Designing a minibinder against a DUF4369 domain-containing protein

A tyrosine stands out at this site on a DUF4369 domain-containing protein from Sphingobacteriaceae. It sits on a helix just past a glycine-rich loop, offering a ring to nonpolar side chains and a hydroxyl to polar ones.

Target sequence: MKCKKTFLYLMLLLIYLPFSGWAGNIEKYQQGYYLDSVQHKIEGLIAFDGSSCQYFFFKKKLGDKETKVNVAQCSRFDIGEHVFERIDHIDFVTMVRKRPIDSAFAELLENGTVKLYKISLELSKMDGAHKMSSTAAQLSGTDGGGLSGYLTKTRVYYYMKRDNETKYTRVESRKSKFKPQMEAYLKDKADVIAQLKNNKDYSYNNLELILKDYNK

Starting binder: MSEKFKNIMRALIDYIRQIKIEDPALRKRLLDSASELAGLDYSKMSKGEVVRAWLPVIEGVDNADLDPMDANNIIIFLLFGAMTVLESL

Backbone model:
Amino acid sequence: MKCKKTFLYLMLLLIYLPFSGWAGNIEKYQQGYYLDSVQHKIEGLIAFDGSSCQYFFFKKKLGDKETKVNVAQCSRFDIGEHVFERIDHIDFVTMVRKRPIDSAFAELLENGTVKLYKISLELSKMDGAHKMSSTAAQLSGTDGGGLSGYLTKTRVYYYMKRDNETKYTRVESRKSKFKPQMEAYLKDKADVIAQLKNNKDYSYNNLELILKDYNK
Amino acid sequence: MSEKFKNIMRALIDYIRQIKIEDPALRKRLLDSASELAGLDYSKMSKGEVVRAWLPVIEGVDNADLDPMDANNIIIFLLFGAMTVLESL
Repeated sequence: MKCKKTFLYLMLLLIYLPFSGWAGNIEKYQQGYYLDSVQHKIEGLIAFDGSSCQYFFFKKKLGDKETKVNVAQCSRFDIGEHVFERIDHIDFVTMVRKRPIDSAFAELLENGTVKLYKISLELSKMDGAHKMSSTAAQLSGTDGGGLSGYLTKTRVYYYMKRDNETKYTRVESRKSKFKPQMEAYLKDKADVIAQLKNNKDYSYNNLELILKDYNK
Repeated sequence: MSEKFKNIMRALIDYIRQIKIEDPALRKRLLDSASELAGLDYSKMSKGEVVRAWLPVIEGVDNADLDPMDANNIIIFLLFGAMTVLESL
């Protein structure tokens, strides 16, 4: 008997098994912790993957039943080196939801005089978009590949805030509005203003660099 | 075409009318594109023809001089509309 036939059957069996769900759960969940309403540190596995900015999924350990933790229950969570804080009273509207979003979990990218936050969303991962993901998968090898790209695109929104401000400022990504906004917001640092005017690398795509330099 | 599709396209057109678009030509182009897509006879179209009709409009919004939140919301409406059509074929 040839060992290659037995190995082939094992490989076909592995392909036939629905490993995508198990592998997806492992890749989805990462070690972290969150702070509950009384500031207790709750350690476990956290999934925060662009399916919502208003909750994350939590497990105490792999194999446990997941729970949702929402913005009313938690002000901060960490996944590895990534810090996420609740931001409130933001002007954020998504047409996937029936109601405006007032509070969200956002990644803290810069923690200085000006704080920089990022909200990331992917339409194909949102509640109510499962049929769209299935349709996109059916089309990915055909004429529909371009639509699949827009369904899986991560959409990113940045917010800035100073400690003395009551409101978050959403960063403008439009070329005609970005640099005027940044010049007005960061006007107290002449070297940063000079770079905004004269350095092509001081663009929206390098927002973290700009604020890192400002916060020095 | 389904009631779901008609509702999505009405909501899209209403959204474009409600948001602040500084360029009147862009506003008109977006409304005209949405209305054209809403009025196509999809019973005579293949899935490939649907994609070729919708994808340029989505790409046009992605490249337009719009607030990114508004652009992304319009694209989401367009994706819901396109997928609703494609699922019905």

That tyrosine is the target's Tyr150, and the binder meets it with helices 3 and 4. Helix 4 also runs along nonpolar target residues such as Phe92, Leu123 and Met132, while the target's Lys153, Arg155 and Arg170 supply positive charge. The binder has 89 residues, so all higher numbers belong to the target. Every structure and outcome here is a computed prediction, and no binding has been measured.

1. Is L55H with F77I likely to hurt the interaction? Yes, it is predicted to. On binder helix 3, histidine at 55 picks up the target's Leu147 but leaves Tyr150. On helix 4, isoleucine at 77 only grazes Met95, where phenylalanine rests against it. Either loss of nonpolar contact could be responsible, and the starting binder remains the working design.

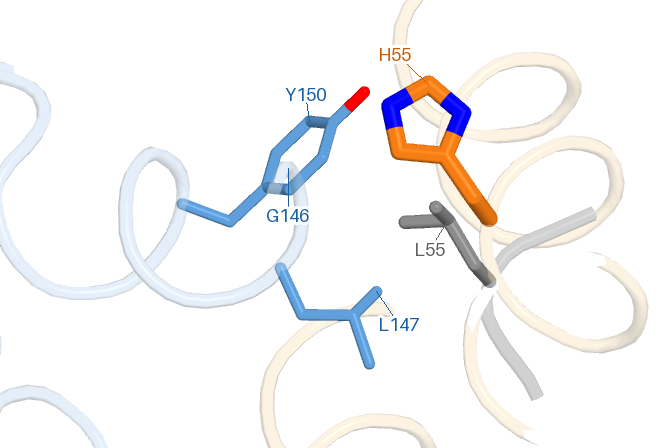
L55H beside the target's Gly146, Leu147 and Tyr150, with the old side chain gray, the new one orange and target residues blue. Dashes in these pictures mark polar contacts in a single prediction; the text counts only contacts that most of the models share.

2. What does M69L do to the strength of the complex? It weakens it in the prediction. Met69, early in binder helix 4, lies among the target's Phe92, Val93, Tyr157 and Arg170. Leucine keeps all but Val93. It is just as oily, so its shorter, branched shape is the likely problem.

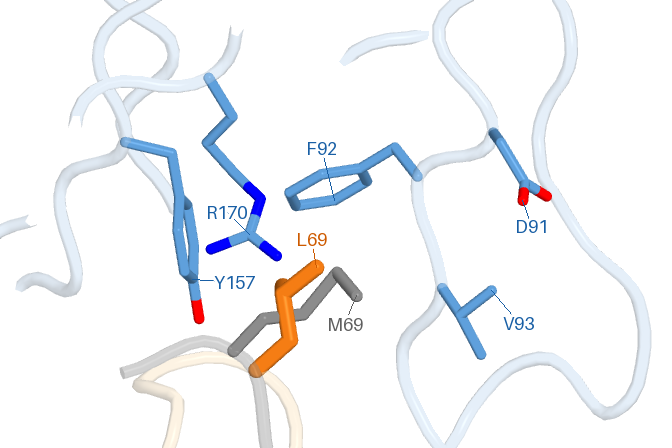
M69L among the target's Phe92, Val93, Tyr157 and Arg170.

3. True or false: a design with F77M and M83N would outperform the working design? False, it is expected to underperform. Both changes are on helix 4. Methionine at 77 preserves the contact with the target's Met95, but asparagine at 83 keeps only Thr135, letting go of Met132, Leu147 and Leu151. A short polar group probably suits that greasy patch poorly, though neither change is tested alone.

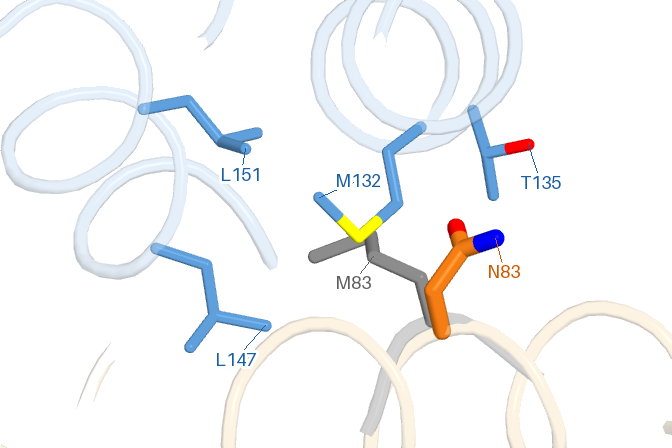
M83N facing the target's Met132, Thr135, Leu147 and Leu151.

4. Could D67Y together with F80L hurt the interaction? Yes, the predicted harm is large. Asp67, in a binder loop, forms a salt bridge with the target's Arg170, and Phe80 on helix 4 covers Val96, Leu123 and Met132. The changes remove a charge and shrink a nonpolar side chain, but the variant cannot be placed reliably, so its contacts are unknown.

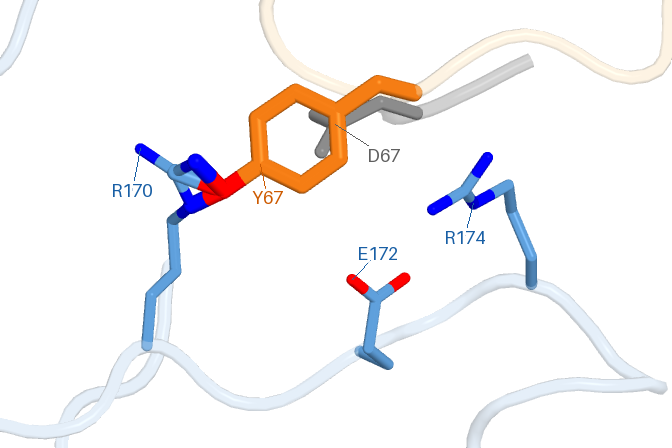
D67Y near the target's Arg170, Glu172 and Arg174.

5. How does M69V affect the strength of the complex? The modelled complex is weaker. Valine still touches the target's Phe92 and Arg170 but misses Val93 and Tyr157. New contacts farther along the helix, from binder Met83 to Ala136 and binder Leu86 to Leu139, do not make up for it. As with leucine, reach seems to be lacking.

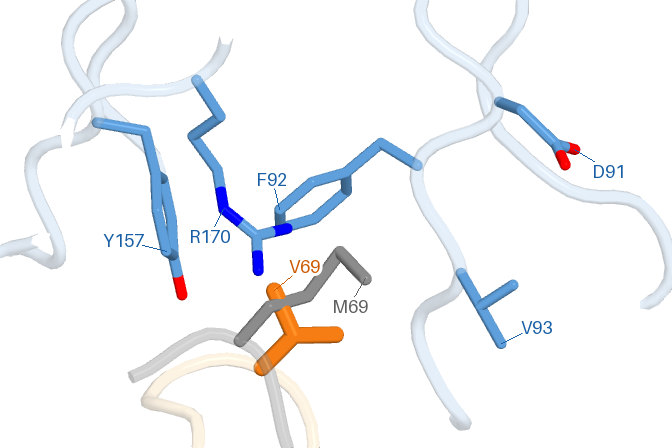
M69V with the target's Phe92, Val93, Tyr157 and Arg170.

6. True or false: D62E with I76T would beat the working design? True, it is predicted to bind better. Glutamate at 62 on helix 3 retains aspartate's hydrogen bond to the target's Tyr150 and salt bridge to Lys153. Threonine at 76 on helix 4 stays against Leu123, trades Val96 for Met95 and adds a hydrogen bond to Arg155, which also gains a backbone hydrogen bond with binder Asn72. The added polar bonds may explain the gain, and both changes are carried forward.

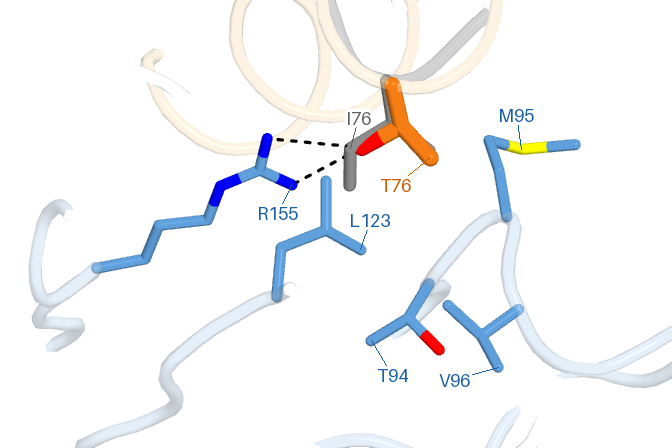
I76T beside the target's Met95, Val96, Leu123 and Arg155.

7. Is M83Y likely to hurt the interaction? No, it should actually help, according to the prediction. Tyrosine holds methionine's contacts with the target's Met132, Thr135, Ala136 and Leu147 and extends to Leu151. The broad ring plausibly fills this patch better, even though binder Leu79 leaves Leu151 and binder Glu59 leaves Tyr150. Tyr83 joins the working design.

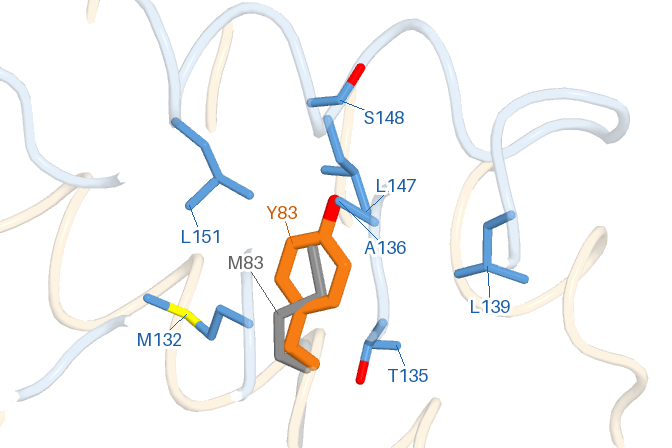
M83Y among the target's Met132, Thr135, Ala136, Leu147 and Leu151.

8. What does N73D do to the complex? It greatly weakens the computed binding. Asn73 on binder helix 4 hydrogen-bonds to the target backbone at Val93 and Met95 and touches Thr94, whereas aspartate hardly meets that stretch. The side chains are similar in size, so the likely cause is replacing an amide, which can donate hydrogen bonds, with a charged group that cannot. Binder Glu87 also loses its salt bridge to Lys131.

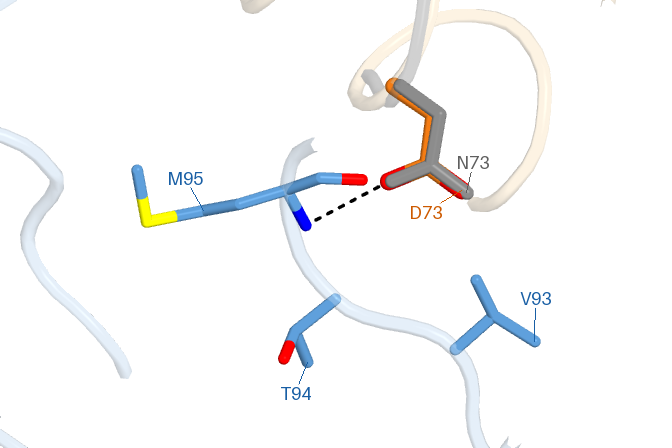
N73D alongside the target's Val93, Thr94 and Met95.

9. True or false: L55A with L79E would bind better than the working design? False, it is predicted to fall far behind. Leu55 on helix 3 and Leu79 on helix 4 both lean on the target's Tyr150, and Leu55 also meets Gly146 and Leu147. No dependable arrangement emerges for the variant. Trimming one leucine and putting a charge in place of the other presumably spoils this nonpolar cluster.

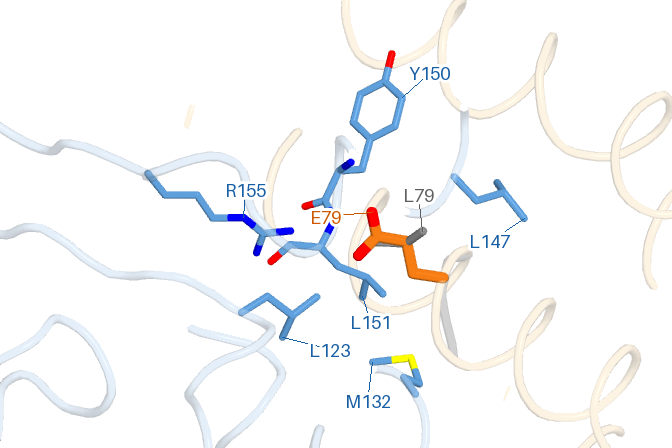
L79E, with the variant laid onto the earlier design's pose, near the target's Leu123, Leu147, Tyr150 and Leu151.

10. Would M69E and T76E together harm the interaction? Yes, severely, in the prediction. Glutamate at 69 forms a salt bridge with the target's Arg170 but abandons Phe92, Val93 and Tyr157. Glutamate at 76 keeps Leu123 while losing Met95 and the hydrogen bond to Arg155. A new charge pair apparently cannot repay the lost packing and hydrogen bonding.

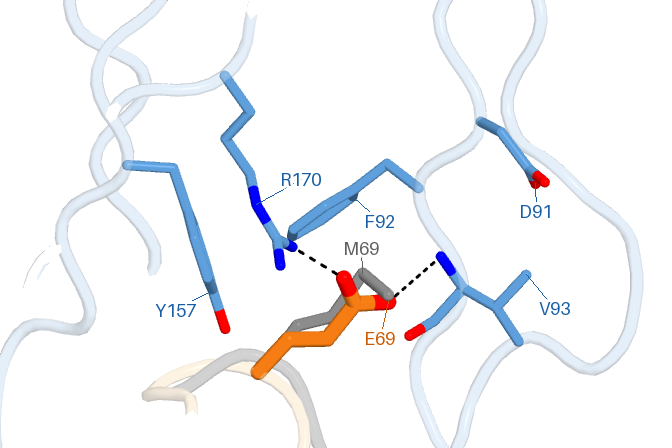
M69E near the target's Phe92, Val93, Tyr157 and Arg170.

11. What do L55Y and N72D do to the strength of the complex? They are predicted to strengthen it. Tyrosine at 55 lies against the target's Leu147 and Tyr150 and gives up Gly146, while binder Val51 gains Gly146 and binder Ile58 gains Leu147. Aspartate at 72 on helix 4 keeps asparagine's bonds with Arg155 and Tyr157, and its charge may suit the nearby arginine. The credit cannot be divided, and both changes enter the working design.

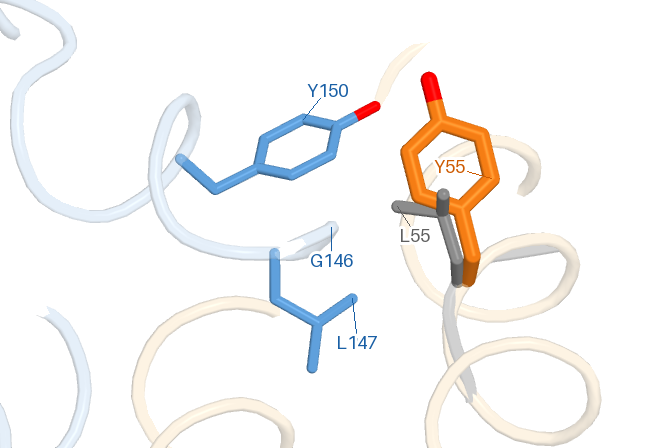
L55Y, with the old binder laid onto the new pose, beside the target's Gly146, Leu147 and Tyr150.

12. True or false: T76R with F80Y would outperform the working design? False, its expected binding is much poorer. Arginine at 76 spreads over the target's Met95, Leu123 and Met126 but lacks threonine's hydrogen bond to Arg155. Tyrosine at 80 keeps Met132 and swaps Gly128 for Met95. Binder Glu62 and Asp72 gain salt bridges to Arg155 yet lose hydrogen bonds to Tyr150 and Arg155 respectively, suggesting that the added bulk disturbs the polar network.

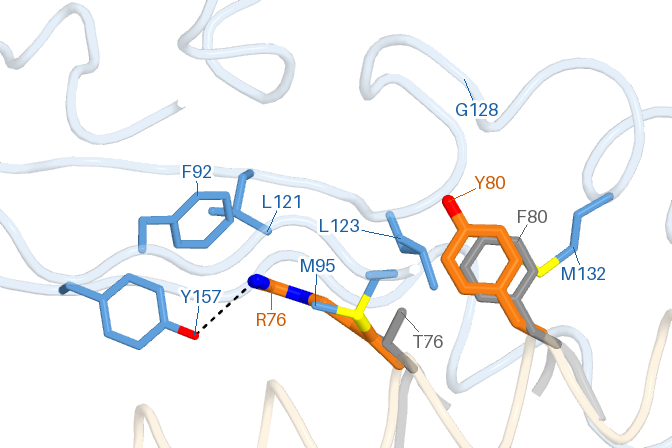
T76R and F80Y among the target's Met95, Leu123, Gly128 and Met132.

13. Is E62K likely to damage the interaction? Yes, the modelled damage is large. Lysine still touches the target's Tyr150, but the hydrogen bond to it and the salt bridge to Lys153 disappear, and the binder shifts on the target. Placing a positive charge where Lys153 had a negative partner is a plausible cause.

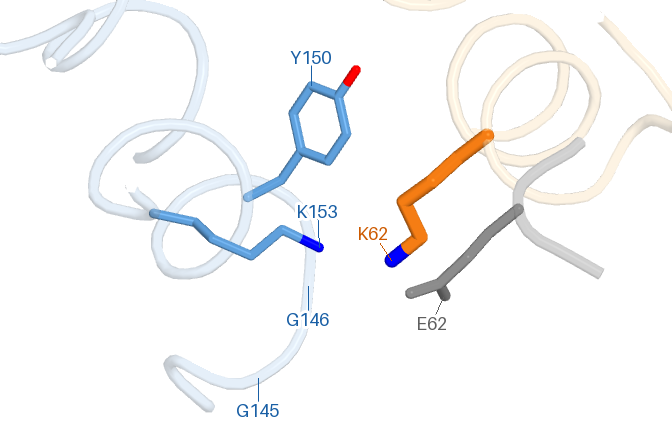
E62K next to the target's Tyr150 and Lys153.

14. What effect does M69W have on the complex? It is predicted to weaken it sharply. Methionine fits among the target's Phe92, Val93, Tyr157 and Arg170, while the tryptophan design has no trustworthy placement from which to read contacts. A rigid double ring may be too bulky for a space that suits a slender, flexible chain.

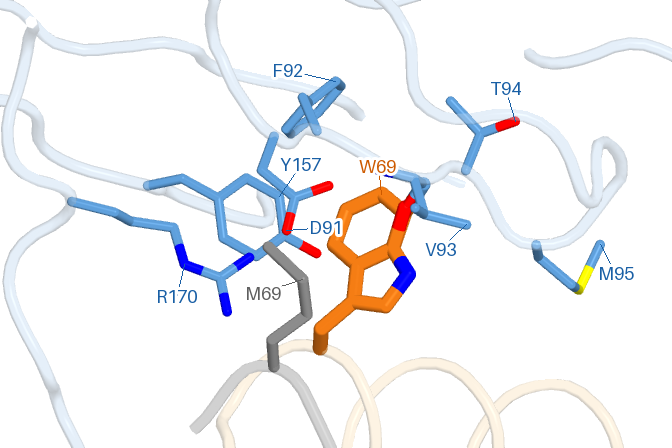
M69W with the target's Phe92, Val93, Tyr157 and Arg170.

15. True or false: E62A with L86V would improve on the working design? False, it is computed to bind less well. Alanine at 62 touches the target's Tyr150 but can neither hydrogen-bond to it nor pair with Lys153. Valine at 86, late in helix 4, keeps Leu139 and adds Thr135. The missing polar bonds are the more obvious suspect, though valine's part is not isolated.

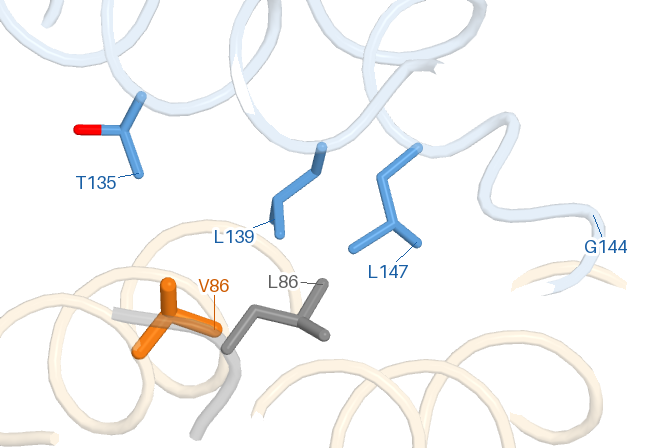
L86V near the target's Thr135 and Leu139.

16. Might L66Y with D72R hurt the interaction? Yes, a large loss is predicted. Position 66, in a binder loop, only brushes the target's Arg174 with either side chain. Arginine at 72 drops the hydrogen bonds with Arg155 and Tyr157 and comes close to the positive Lys153, and the binder settles in a different pose. Charge repulsion probably contributes.

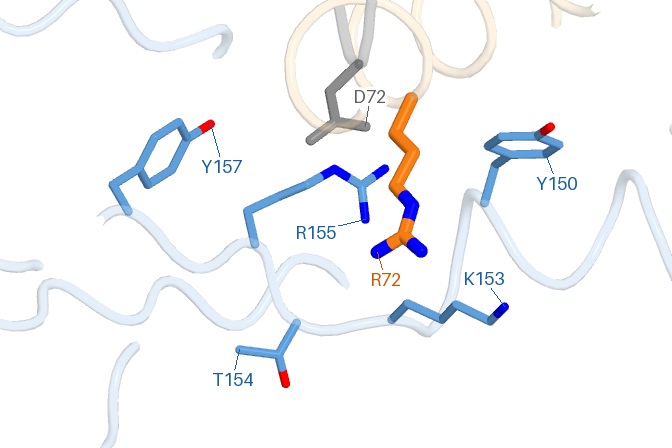
D72R among the target's Tyr150, Lys153, Arg155 and Tyr157.

17. What do D65E and L79P do to the strength of the complex? They weaken the modelled complex greatly. In the binder loop, glutamate at 65 makes a salt bridge with the target's Arg174, which aspartate scarcely reaches. Proline at 79 keeps Tyr150 and adds Leu151, although binder Tyr55 slips off Tyr150. These contacts do not explain so large a drop; proline, lacking a backbone amide hydrogen, may distort helix 4.

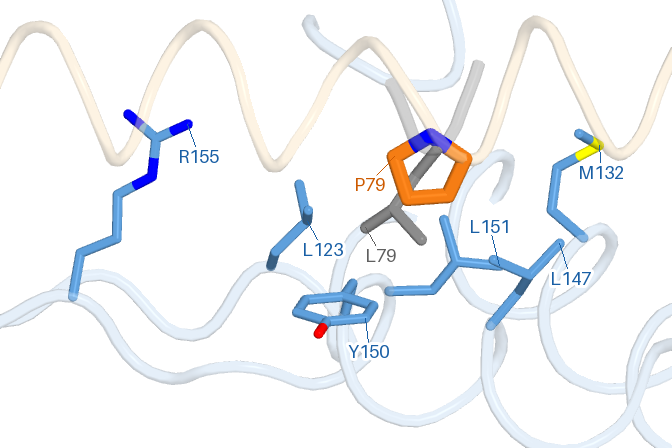
L79P near the target's Leu147, Tyr150 and Leu151.

18. True or false: T76I would outperform the working design? False, it is predicted to underperform. Restoring isoleucine keeps the contact with the target's Leu123 but removes the hydrogen bond to Arg155. Binder Glu62 also leaves Tyr150 and binder Met69 leaves Val93, and new salt bridges elsewhere do not compensate. Because this change stands alone, it supports a benefit from threonine itself, probably through its hydroxyl.

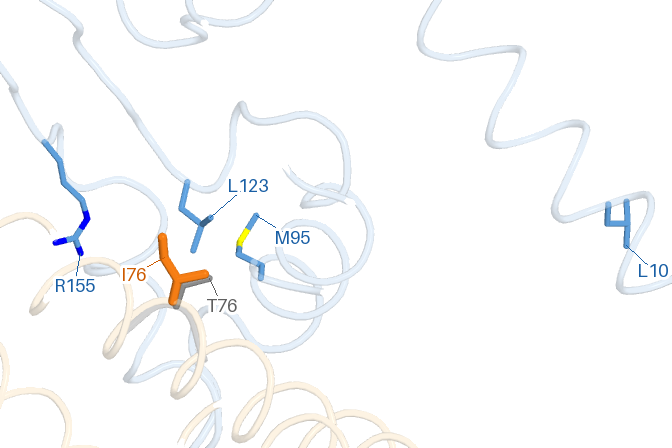
T76I beside the target's Met95, Leu123 and Arg155.

The best design overall is design 11, which carries L55Y, D62E, N72D, I76T and M83Y. It is predicted to bind far better than the starting binder, and its interface is modelled with confidence.

Final binder: MSEKFKNIMRALIDYIRQIKIEDPALRKRLLDSASELAGLDYSKMSKGEVVRAWYPVIEGVENADLDPMDADNIITFLLFGAYTVLESL

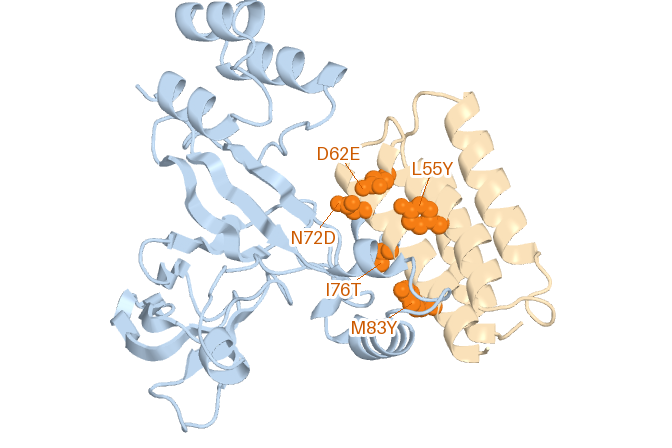
The whole final complex, with the target pale blue, the binder pale orange and the side chains that differ from the start as orange spheres.

What does this target want from a binder? The predictions favor a nonpolar face across helices 3 and 4. Binder Tyr55, Ile58, Ile75 and Leu79 gather around the target's Tyr150, Phe80 meets Met132, and a large aromatic at 83 covers the patch formed by Met132, Leu147 and Leu151. At 69, the long, flexible methionine fares better against the target's Phe92, Val93 and Tyr157 than any replacement tried.

They also favor well-placed polar groups: an acid at 62 for the target's Tyr150 and Lys153, aspartate at 72 for Arg155 and Tyr157, and threonine at 76 for Arg155, with asparagine preferred to aspartate at 73. Binder Asp67 pairs with Arg170, though its value, like that of Tyr55, Asp72, Leu79 and Phe80, is seen only through paired changes.

The predictions count against positive charge at 62, 72 or 76, short polar or acidic groups on the nonpolar face, branched or oversized side chains at 69, and proline within helix 4. An extra salt bridge does not appear to be worth the loss of close packing or an existing hydrogen bond.